Mutations in a nanobody designed against ribonuclease VapC

The target was ribonuclease VapC from Acidobacteriota, possibly one domain of the protein: MAEHAEVLVDSSVWVDYFNGEDEAVERLNFLIHGARILVCGQIRQEVLQGSRDEKAFAKVEKQMALWESIPEEPADFTEAAHLFARLRWKGMTIPPSDCLIAAVAIRKNLLLYTSDADFDEIPRLRRYKP

The starting nanobody, numbered sequentially along its chain, was: QVQLVESGGGSVQAGGSLRLSCAASGNIPSIYTIGWFRQAPGKEREGVAALSTRRRSTYYADSVKGRFTVSLDNAKNTVYLQMNSLKPEDTALYYCAATLNKILWNYLDPSQYSYWGQGTQVTVSA

Folding the sequences together gives this model.
Amino acid sequence: MAEHAEVLVDSSVWVDYFNGEDEAVERLNFLIHGARILVCGQIRQEVLQGSRDEKAFAKVEKQMALWESIPEEPADFTEAAHLFARLRWKGMTIPPSDCLIAAVAIRKNLLLYTSDADFDEIPRLRRYKP
Amino acid sequence: QVQLVESGGGSVQAGGSLRLSCAASGNIPSIYTIGWFRQAPGKEREGVAALSTRRRSTYYADSVKGRFTVSLDNAKNTVYLQMNSLKPEDTALYYCAATLNKILWNYLDPSQYSYWGQGTQVTVSA
């Protein structure tokens, strides 16, 4: 049997999906049928922290709980710090949280599905390209 | 520790143009999300335009789409709102706002923003 893709789905995609954006809905629904969909704690926080109120927060929390988690490990924070520092030495500033998401994806050899361009600057990061 | 300073407001006749500036300073390593909002007397504050540098995307209220353009000058940490074809209905106090959240659910929702400027008045005469 063909190996199933393992895809870490970033907060930008989740927000577009829940907002009903056509491209995100179509592509994530496609992935659900043929891939292993993963989230990490940083992604969960990013999706939830933008909620308008407590009711919206609770609703989104229930939806995000349906997906398999990859927990961050101490080594991910060290690698994220290293990624951040190396990019800064080259004159590039990328949010520390993006470096953490990338570190998790690299450690677990996952494809990252994101609509954010800043991830394009991170070496060794594999991207899901729909 | 984030300070936002708007400038460029003034009076103009209908059909005219103005460009607003929002300069950011303080302990911000970079501008991530900047929104423009406005409030006319007796009305609620409403979203006008927003820019996300992370998503490389711009957002506009339907009432200003095609007339207003938001842009960023990274070298100056300044966001601009170019307002063309101004109408009397555009008369308001205009604010820029920023947030620490790198992803927003609605870029035109004032409740998504944490840092606010003092505002600059735009008056459009018939």
């Amino acid at each position: 049997m063909a190996e199933h893709a393992e895809v870490l789905v970033d907060s930008s995609v989740w927000v577009d999906y829940f907002n009903g954006e056509d491209e995100a809905v179509e592509r994530l629904n496609f992935l659900i049928h043929g891939a292993r969909i993963l989230v990490c704690g940083q992604i969960r926080q990013e999706v939830l922290q933008g909620s308008r109120d407590e009711k919206a927060f609770a609703k989104v929390e229930k939806q995000m709980a349906l997906w398999e988690s990859i927990p961050e490990e101490p080594a991910d924070f060290t690698e994220a710090a290293h990624l951040f520092a190396r990019l800064r030495w080259k004159g590039m500033t990328i949010p520390p949280s993006d470096c953490l998401i990338a570190a998790v994806a690299i450690r677990k050899n996952l494809l990252l599905y994101t609509s954010d361009a800043d991830f394009d600057e991170i070496p060794r990061l594999r991207r899901y390209k729909p | 520790q984030v300070q936002l300073v708007e400038s460029g407001g003034g009076s103009v006749q209908a059909g005219g143009s103005l460009r607003l500036s929002c300069a950011a300073s303080g302990n911000i390593p970079s501008i991530y999300t900047i929104g423009w909002f406005r409030q006319a007397p007796g009305k609620e504050r409403e979203g006008v335009a927003a820019l996300s540098t992370r998503r490389r995307s711009t957002y506009y209220a339907d009432s200003v789409k095609g007339r207003f353009t938001v842009s960023l000058d990274n070298a100056k940490n300044t966001v601009y709102l170019q307002m063309n074809s101004l109408k009397p209905e555009d008369t308001a106090l205009y604010y820029c706002a920023a947030t620490l959240n790198k992803i927003l659910w609605n870029y035109l929702d004032p409740s998504q923003y944490s840092y606010w400027g003092q505002g600059t008045q735009v008056t459009v005469s018939a």

All structures were modeled, and every statement about binding is a prediction from those models rather than a measurement.

Round 1 introduced L104D/W105E/S111Y into CDR3. Trp105 had rested against target Val15, Phe18, Val47, Gly50 and Val60, while Leu104 and Ser111 had only grazed target Val15 and Arg52, respectively. Predicted affinity decreased sharply, and the variant could not be placed reliably. Putting acids beside a hydrophobic patch was a plausible cause, although no single mutation was isolated.

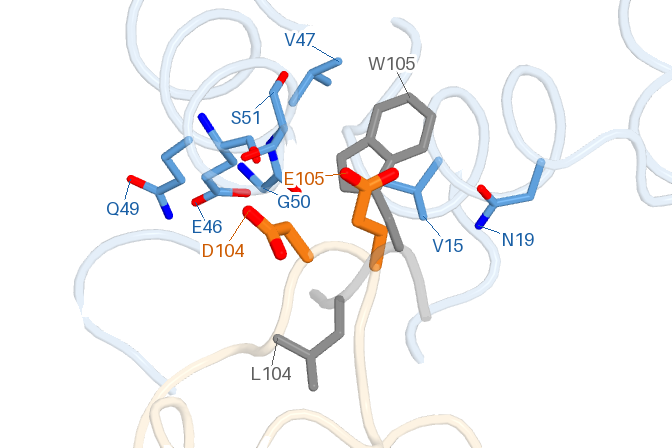
W105E and L104D near target Val15, Val47 and Gly50, with old side chains gray, new ones orange and target residues blue. Throughout, dashed lines are the polar contacts of just the one model drawn; the text follows the consensus of the predictions, so the two can differ.

Round 2 tested K102R in CDR3, where the lysine had formed salt bridges with target Glu46 and Asp98 and a hydrogen bond to Ser97. The result was a predicted loss. Arginine added bridges to target Asp10 and Asp116, but binder Arg54 lost its contacts with Pro95 and Asp118. The two arginines may have competed for one acidic cluster.

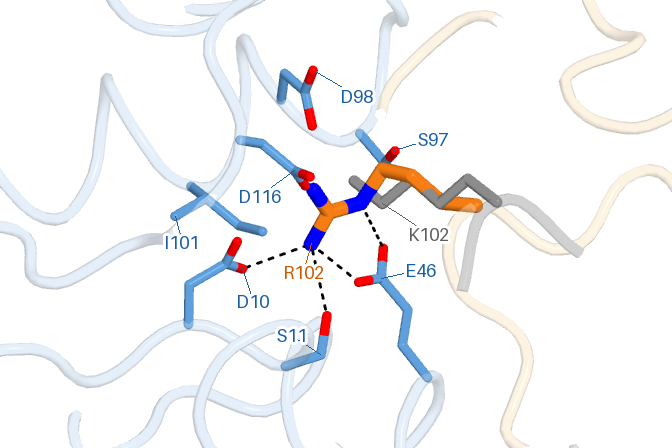
K102R among target Asp10, Glu46, Asp98 and Asp116.

In round 3, R56P replaced a CDR2 arginine that had lain against target Ala117. This was predicted to weaken binding. Proline made no lasting contact, and binder Lys102 lost its hydrogen bond to target Ser97. The missing long, charged side chain or a stiffer loop could have been responsible.

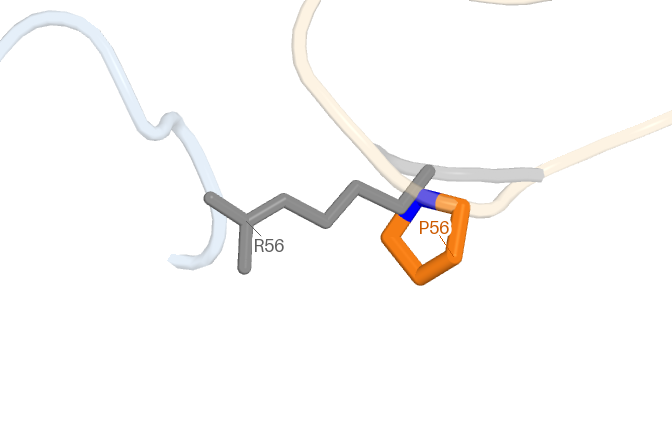
R56P, with the old binder superimposed on the new pose.

Round 4 made N101F in CDR3, removing an asparagine that had hydrogen-bonded to target Gln49. Predicted affinity was essentially unchanged, so the working design was retained. Phenylalanine merely brushed Gln49, suggesting that the hydrogen bond had contributed little.

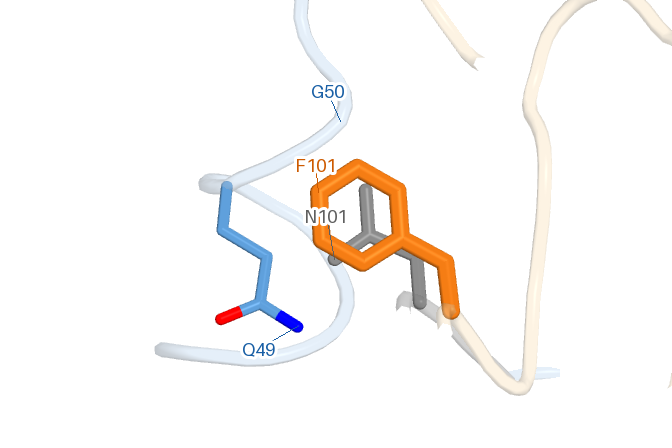
N101F beside target Gln49 and Gly50.

Round 5 combined L104F/W105Y/S111Y, again changing the tryptophan on the hydrophobic patch and two lightly engaged positions. The variant was inferior by the score. Tyr105 kept the backbone-mediated hydrogen bonds with target Asn19 and Val47 and most of the packing, but touched Ser51 instead of Val60. Phe104 made only glancing contacts, and Tyr111 leaned on target Arg52. The smaller ring at 105 may have filled the patch less well, but the effects could not be separated.

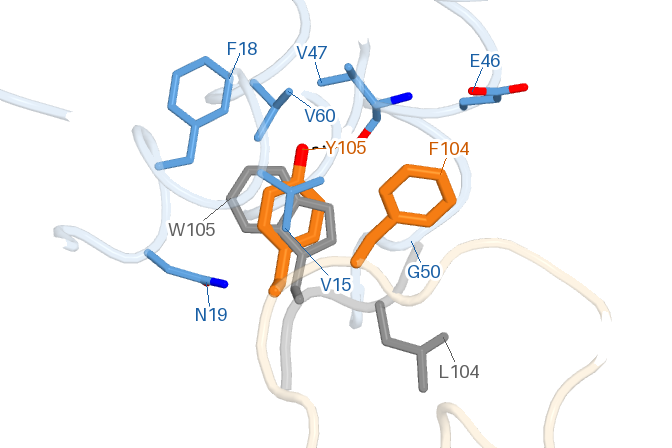
W105Y and L104F near target Val15, Phe18, Val47 and Val60.

Round 6 examined I103T, at a CDR3 residue that had sat against Ser12 and Val15 of a target helix. Predicted affinity decreased, and no dependable binding mode emerged. Threonine was probably too small and polar to cover that surface.

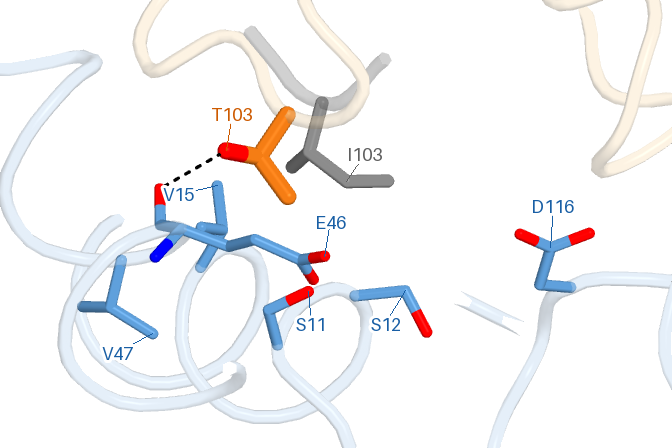
I103T near target Ser11, Ser12 and Val15.

Round 7 applied R55Y/L104F/S111N. Arg55 in CDR2 had formed a salt bridge with target Asp16 and a hydrogen bond to Ser115, whereas the other two residues had made marginal contact. A large predicted loss followed, with the nanobody's position left uncertain. Removing the charge opposite Asp16 was a likely contributor, though this round could not establish that.

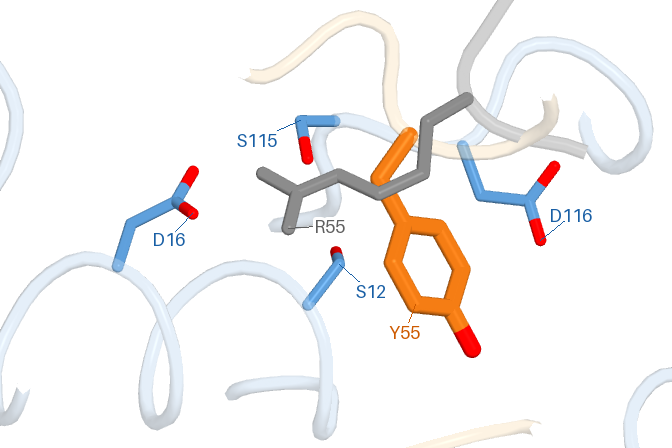
R55Y near target Ser12, Asp16 and Ser115.

In round 8, K102E/I103T/L104I altered consecutive CDR3 residues that had faced target Glu46 and Asp98, Ser12 and Val15, and the edge of Val15, respectively. The combination was predicted to diminish binding and gave no trustworthy pose. Glutamate would be expected to repel the target's acids, but I103T had already produced a predicted loss alone.

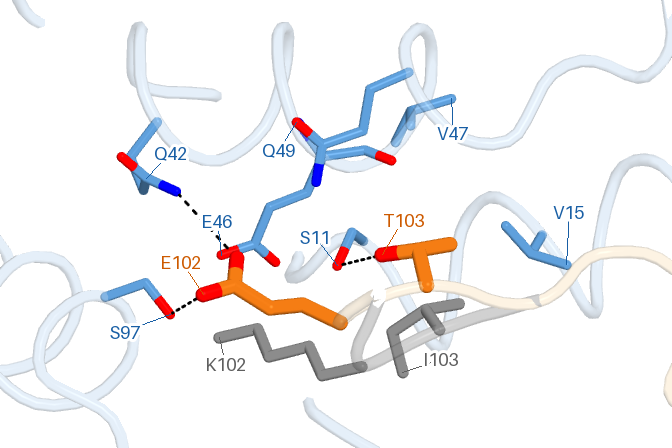
K102E and I103T near target Ser11, Val15 and Glu46.

Round 9 tested R54N in CDR2. The arginine had contacted target Pro95 and formed salt bridges with Asp98, Asp116 and Asp118. Predicted affinity increased, and the variant became the working design. Asparagine hydrogen-bonded to Asp116, and its backbone paired with that of Asp118. Despite the lost salt bridges, a compact polar residue may have let the loop settle closer without crowding binder Lys102.

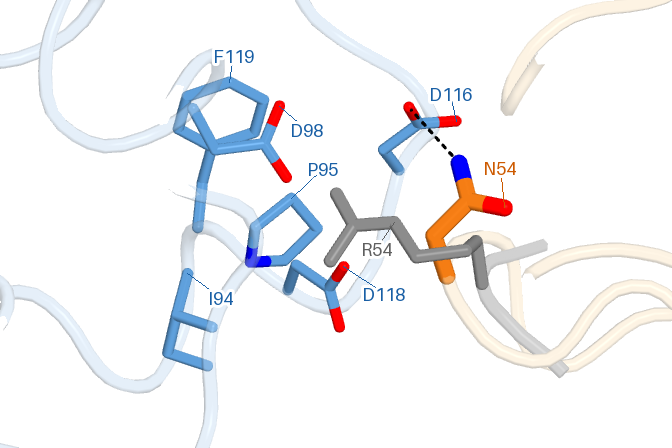
R54N near target Asp98, Asp116 and Asp118.

Round 10 added Y32R in CDR1, where tyrosine had rested on target Pro95. This was predicted to strengthen binding and was carried forward. Arg32 kept that contact, hydrogen-bonded to the backbone of target Thr93 and formed a salt bridge with Asp118. Binder Pro29 also gained contact with Thr93, and Arg56 bridged to Asp120. The new arginine probably supplied the charge partner that Asp118 had lost with R54N.

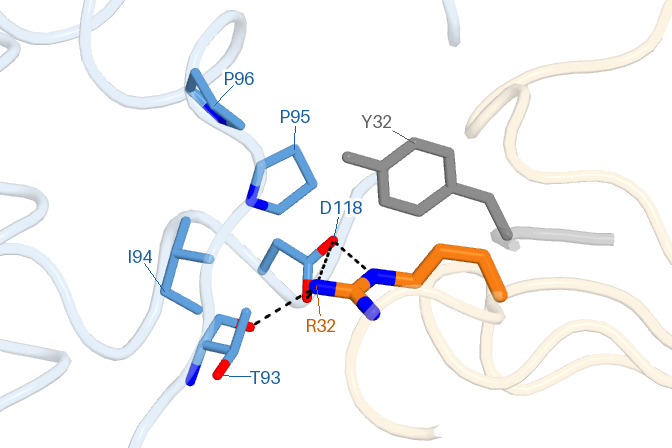
Y32R beside target Thr93, Pro95 and Asp118.

Round 11 made L104K, at the CDR3 leucine that had only skimmed target Val15. Predicted affinity fell steeply, and the complex could not be modeled with confidence. So slight a contact did not explain the result; the leucine may have supported the shape of the loop.

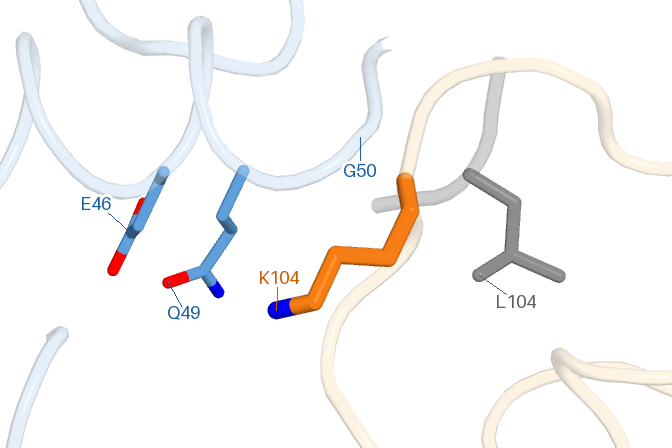
L104K near target Glu46, Gln49 and Gly50.

In round 12, R56W replaced the CDR2 arginine that now touched target Ala117 and paired with Asp120. The mutation brought a predicted loss. Tryptophan preserved the Ala117 contact but not the salt bridge. Together with R56P, this suggested that a flexible, positive side chain suited this acidic stretch.

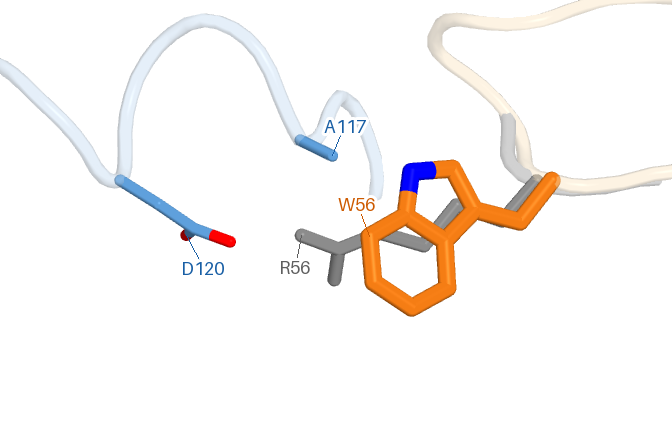
R56W beside target Ala117 and Asp120.

Round 13 combined N54R/S57K/K102R. Asn54 had hydrogen-bonded to target Asp116 and the Ala117 backbone, Ser57 in CDR2 had made no persistent contact, and Lys102 had bridged to Glu46, Asp98 and Asp116. The variant was inferior to the working design by the score. Arg54 paired with target Asp118, Lys57 with Asp16, and Arg102 additionally with Asp10, but binder Arg56 lost both Ala117 and Asp120. As in round 2, arginines at both 54 and 102 may have crowded the site.

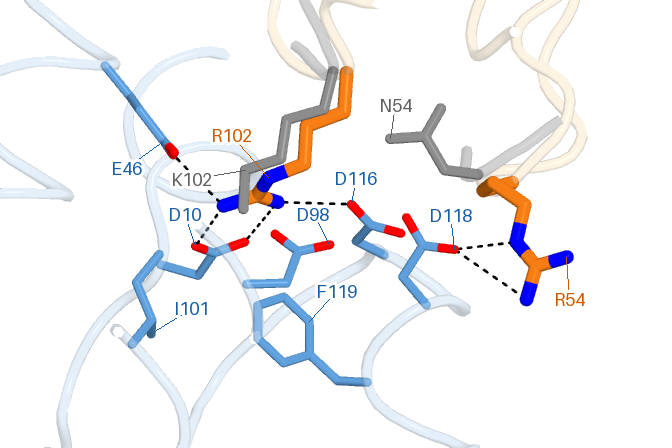
K102R and N54R among target Asp10, Glu46, Asp98, Asp116 and Asp118.

Round 14 tested R55Y alone, removing the arginine that had touched target Ser12 and bonded to Asp16 and Ser115. It was predicted to diminish binding greatly, and no reliable placement was found. This mutation therefore sufficed for a loss like that of round 7, probably because neutral tyrosine could not replace the Asp16 salt bridge.

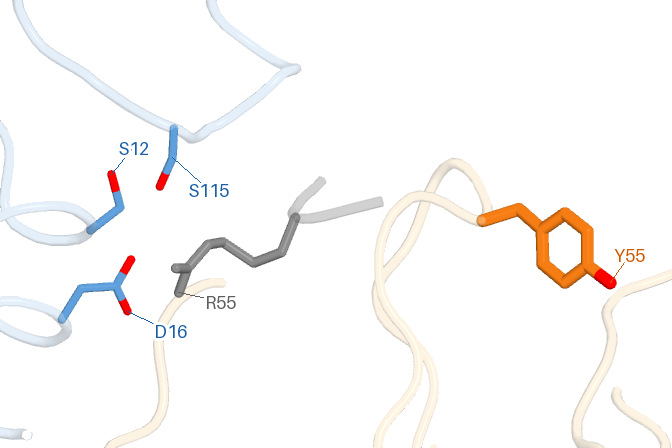
R55Y near target Ser12, Asp16 and Ser115, with the variant superimposed on the earlier design's pose.

Round 15 introduced I103M at the isoleucine covering target Ser12 and Val15. Predicted affinity held about level, and the mutation was not adopted. Methionine made the same contacts, which, alongside I103T, suggested that nonpolar bulk mattered more than exact shape.

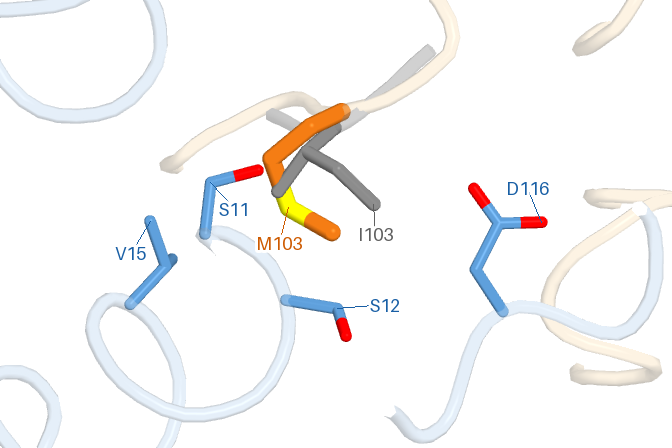
I103M near target Ser11, Ser12 and Val15.

Round 16 applied S30G/S57K/K102R. Neither Ser30 in CDR1 nor Ser57 had held a stable contact, while Lys102 had paired with target Glu46, Asp98 and Asp116. The set was predicted to boost binding and became the working design. Arg102 kept those bridges, added one to Asp10, hydrogen-bonded to Ser11 and lay against Phe119. Gly30 lightly touched target Thr93 and Pro95, and Lys57 grazed Asp16. Keeping the small Asn54 may have left room for Arg102, but S30G also distinguished this round from round 13, so no mutation could be credited alone.

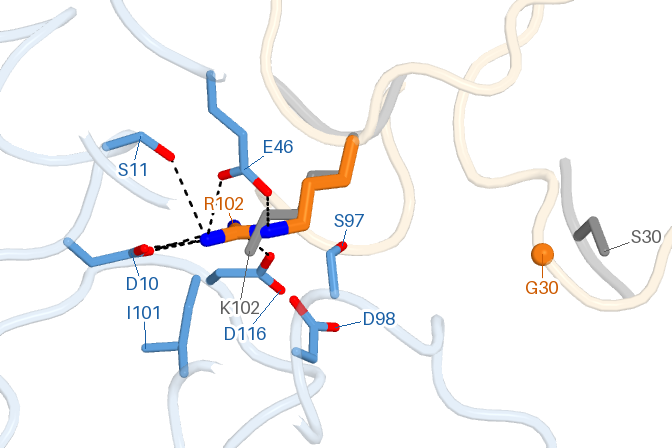
K102R and S30G, shown with target Asp10, Ser11, Glu46, Asp98 and Asp116.

The best design carried S30G/Y32R/R54N/S57K/K102R and showed a large predicted gain over the start, with a confidently modeled interface: QVQLVESGGGSVQAGGSLRLSCAASGNIPGIRTIGWFRQAPGKEREGVAALSTNRRKTYYADSVKGRFTVSLDNAKNTVYLQMNSLKPEDTALYYCAATLNRILWNYLDPSQYSYWGQGTQVTVSA

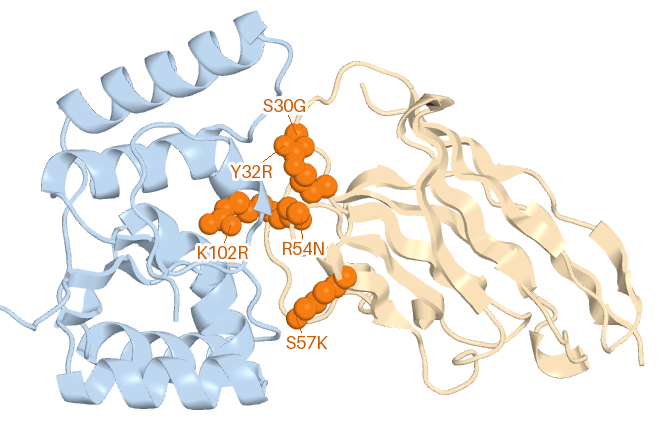
The final complex, with the target pale blue, the binder pale orange and side chains that differ from the start as orange spheres.

Overall, the predictions favored well-spaced positive charges against this target's acids: binder Arg32 at Asp118, Arg55 at Asp16, Arg56 at Asp120, and a basic residue at 102 in the cluster of Asp10, Glu46, Asp98 and Asp116. A compact, polar asparagine was preferred at binder position 54, and arginine at 102 appeared in an improved design only alongside it. The models also favored nonpolar cover of the target surface around Val15, with isoleucine or methionine at binder position 103, and the retention of Trp105 and Leu104. They disfavored tyrosine at 55, proline or tryptophan at 56, threonine at 103, lysine at 104, arginines at both 54 and 102, and the combinations that put acids into CDR3. Additional salt bridges did not by themselves ensure higher predicted affinity.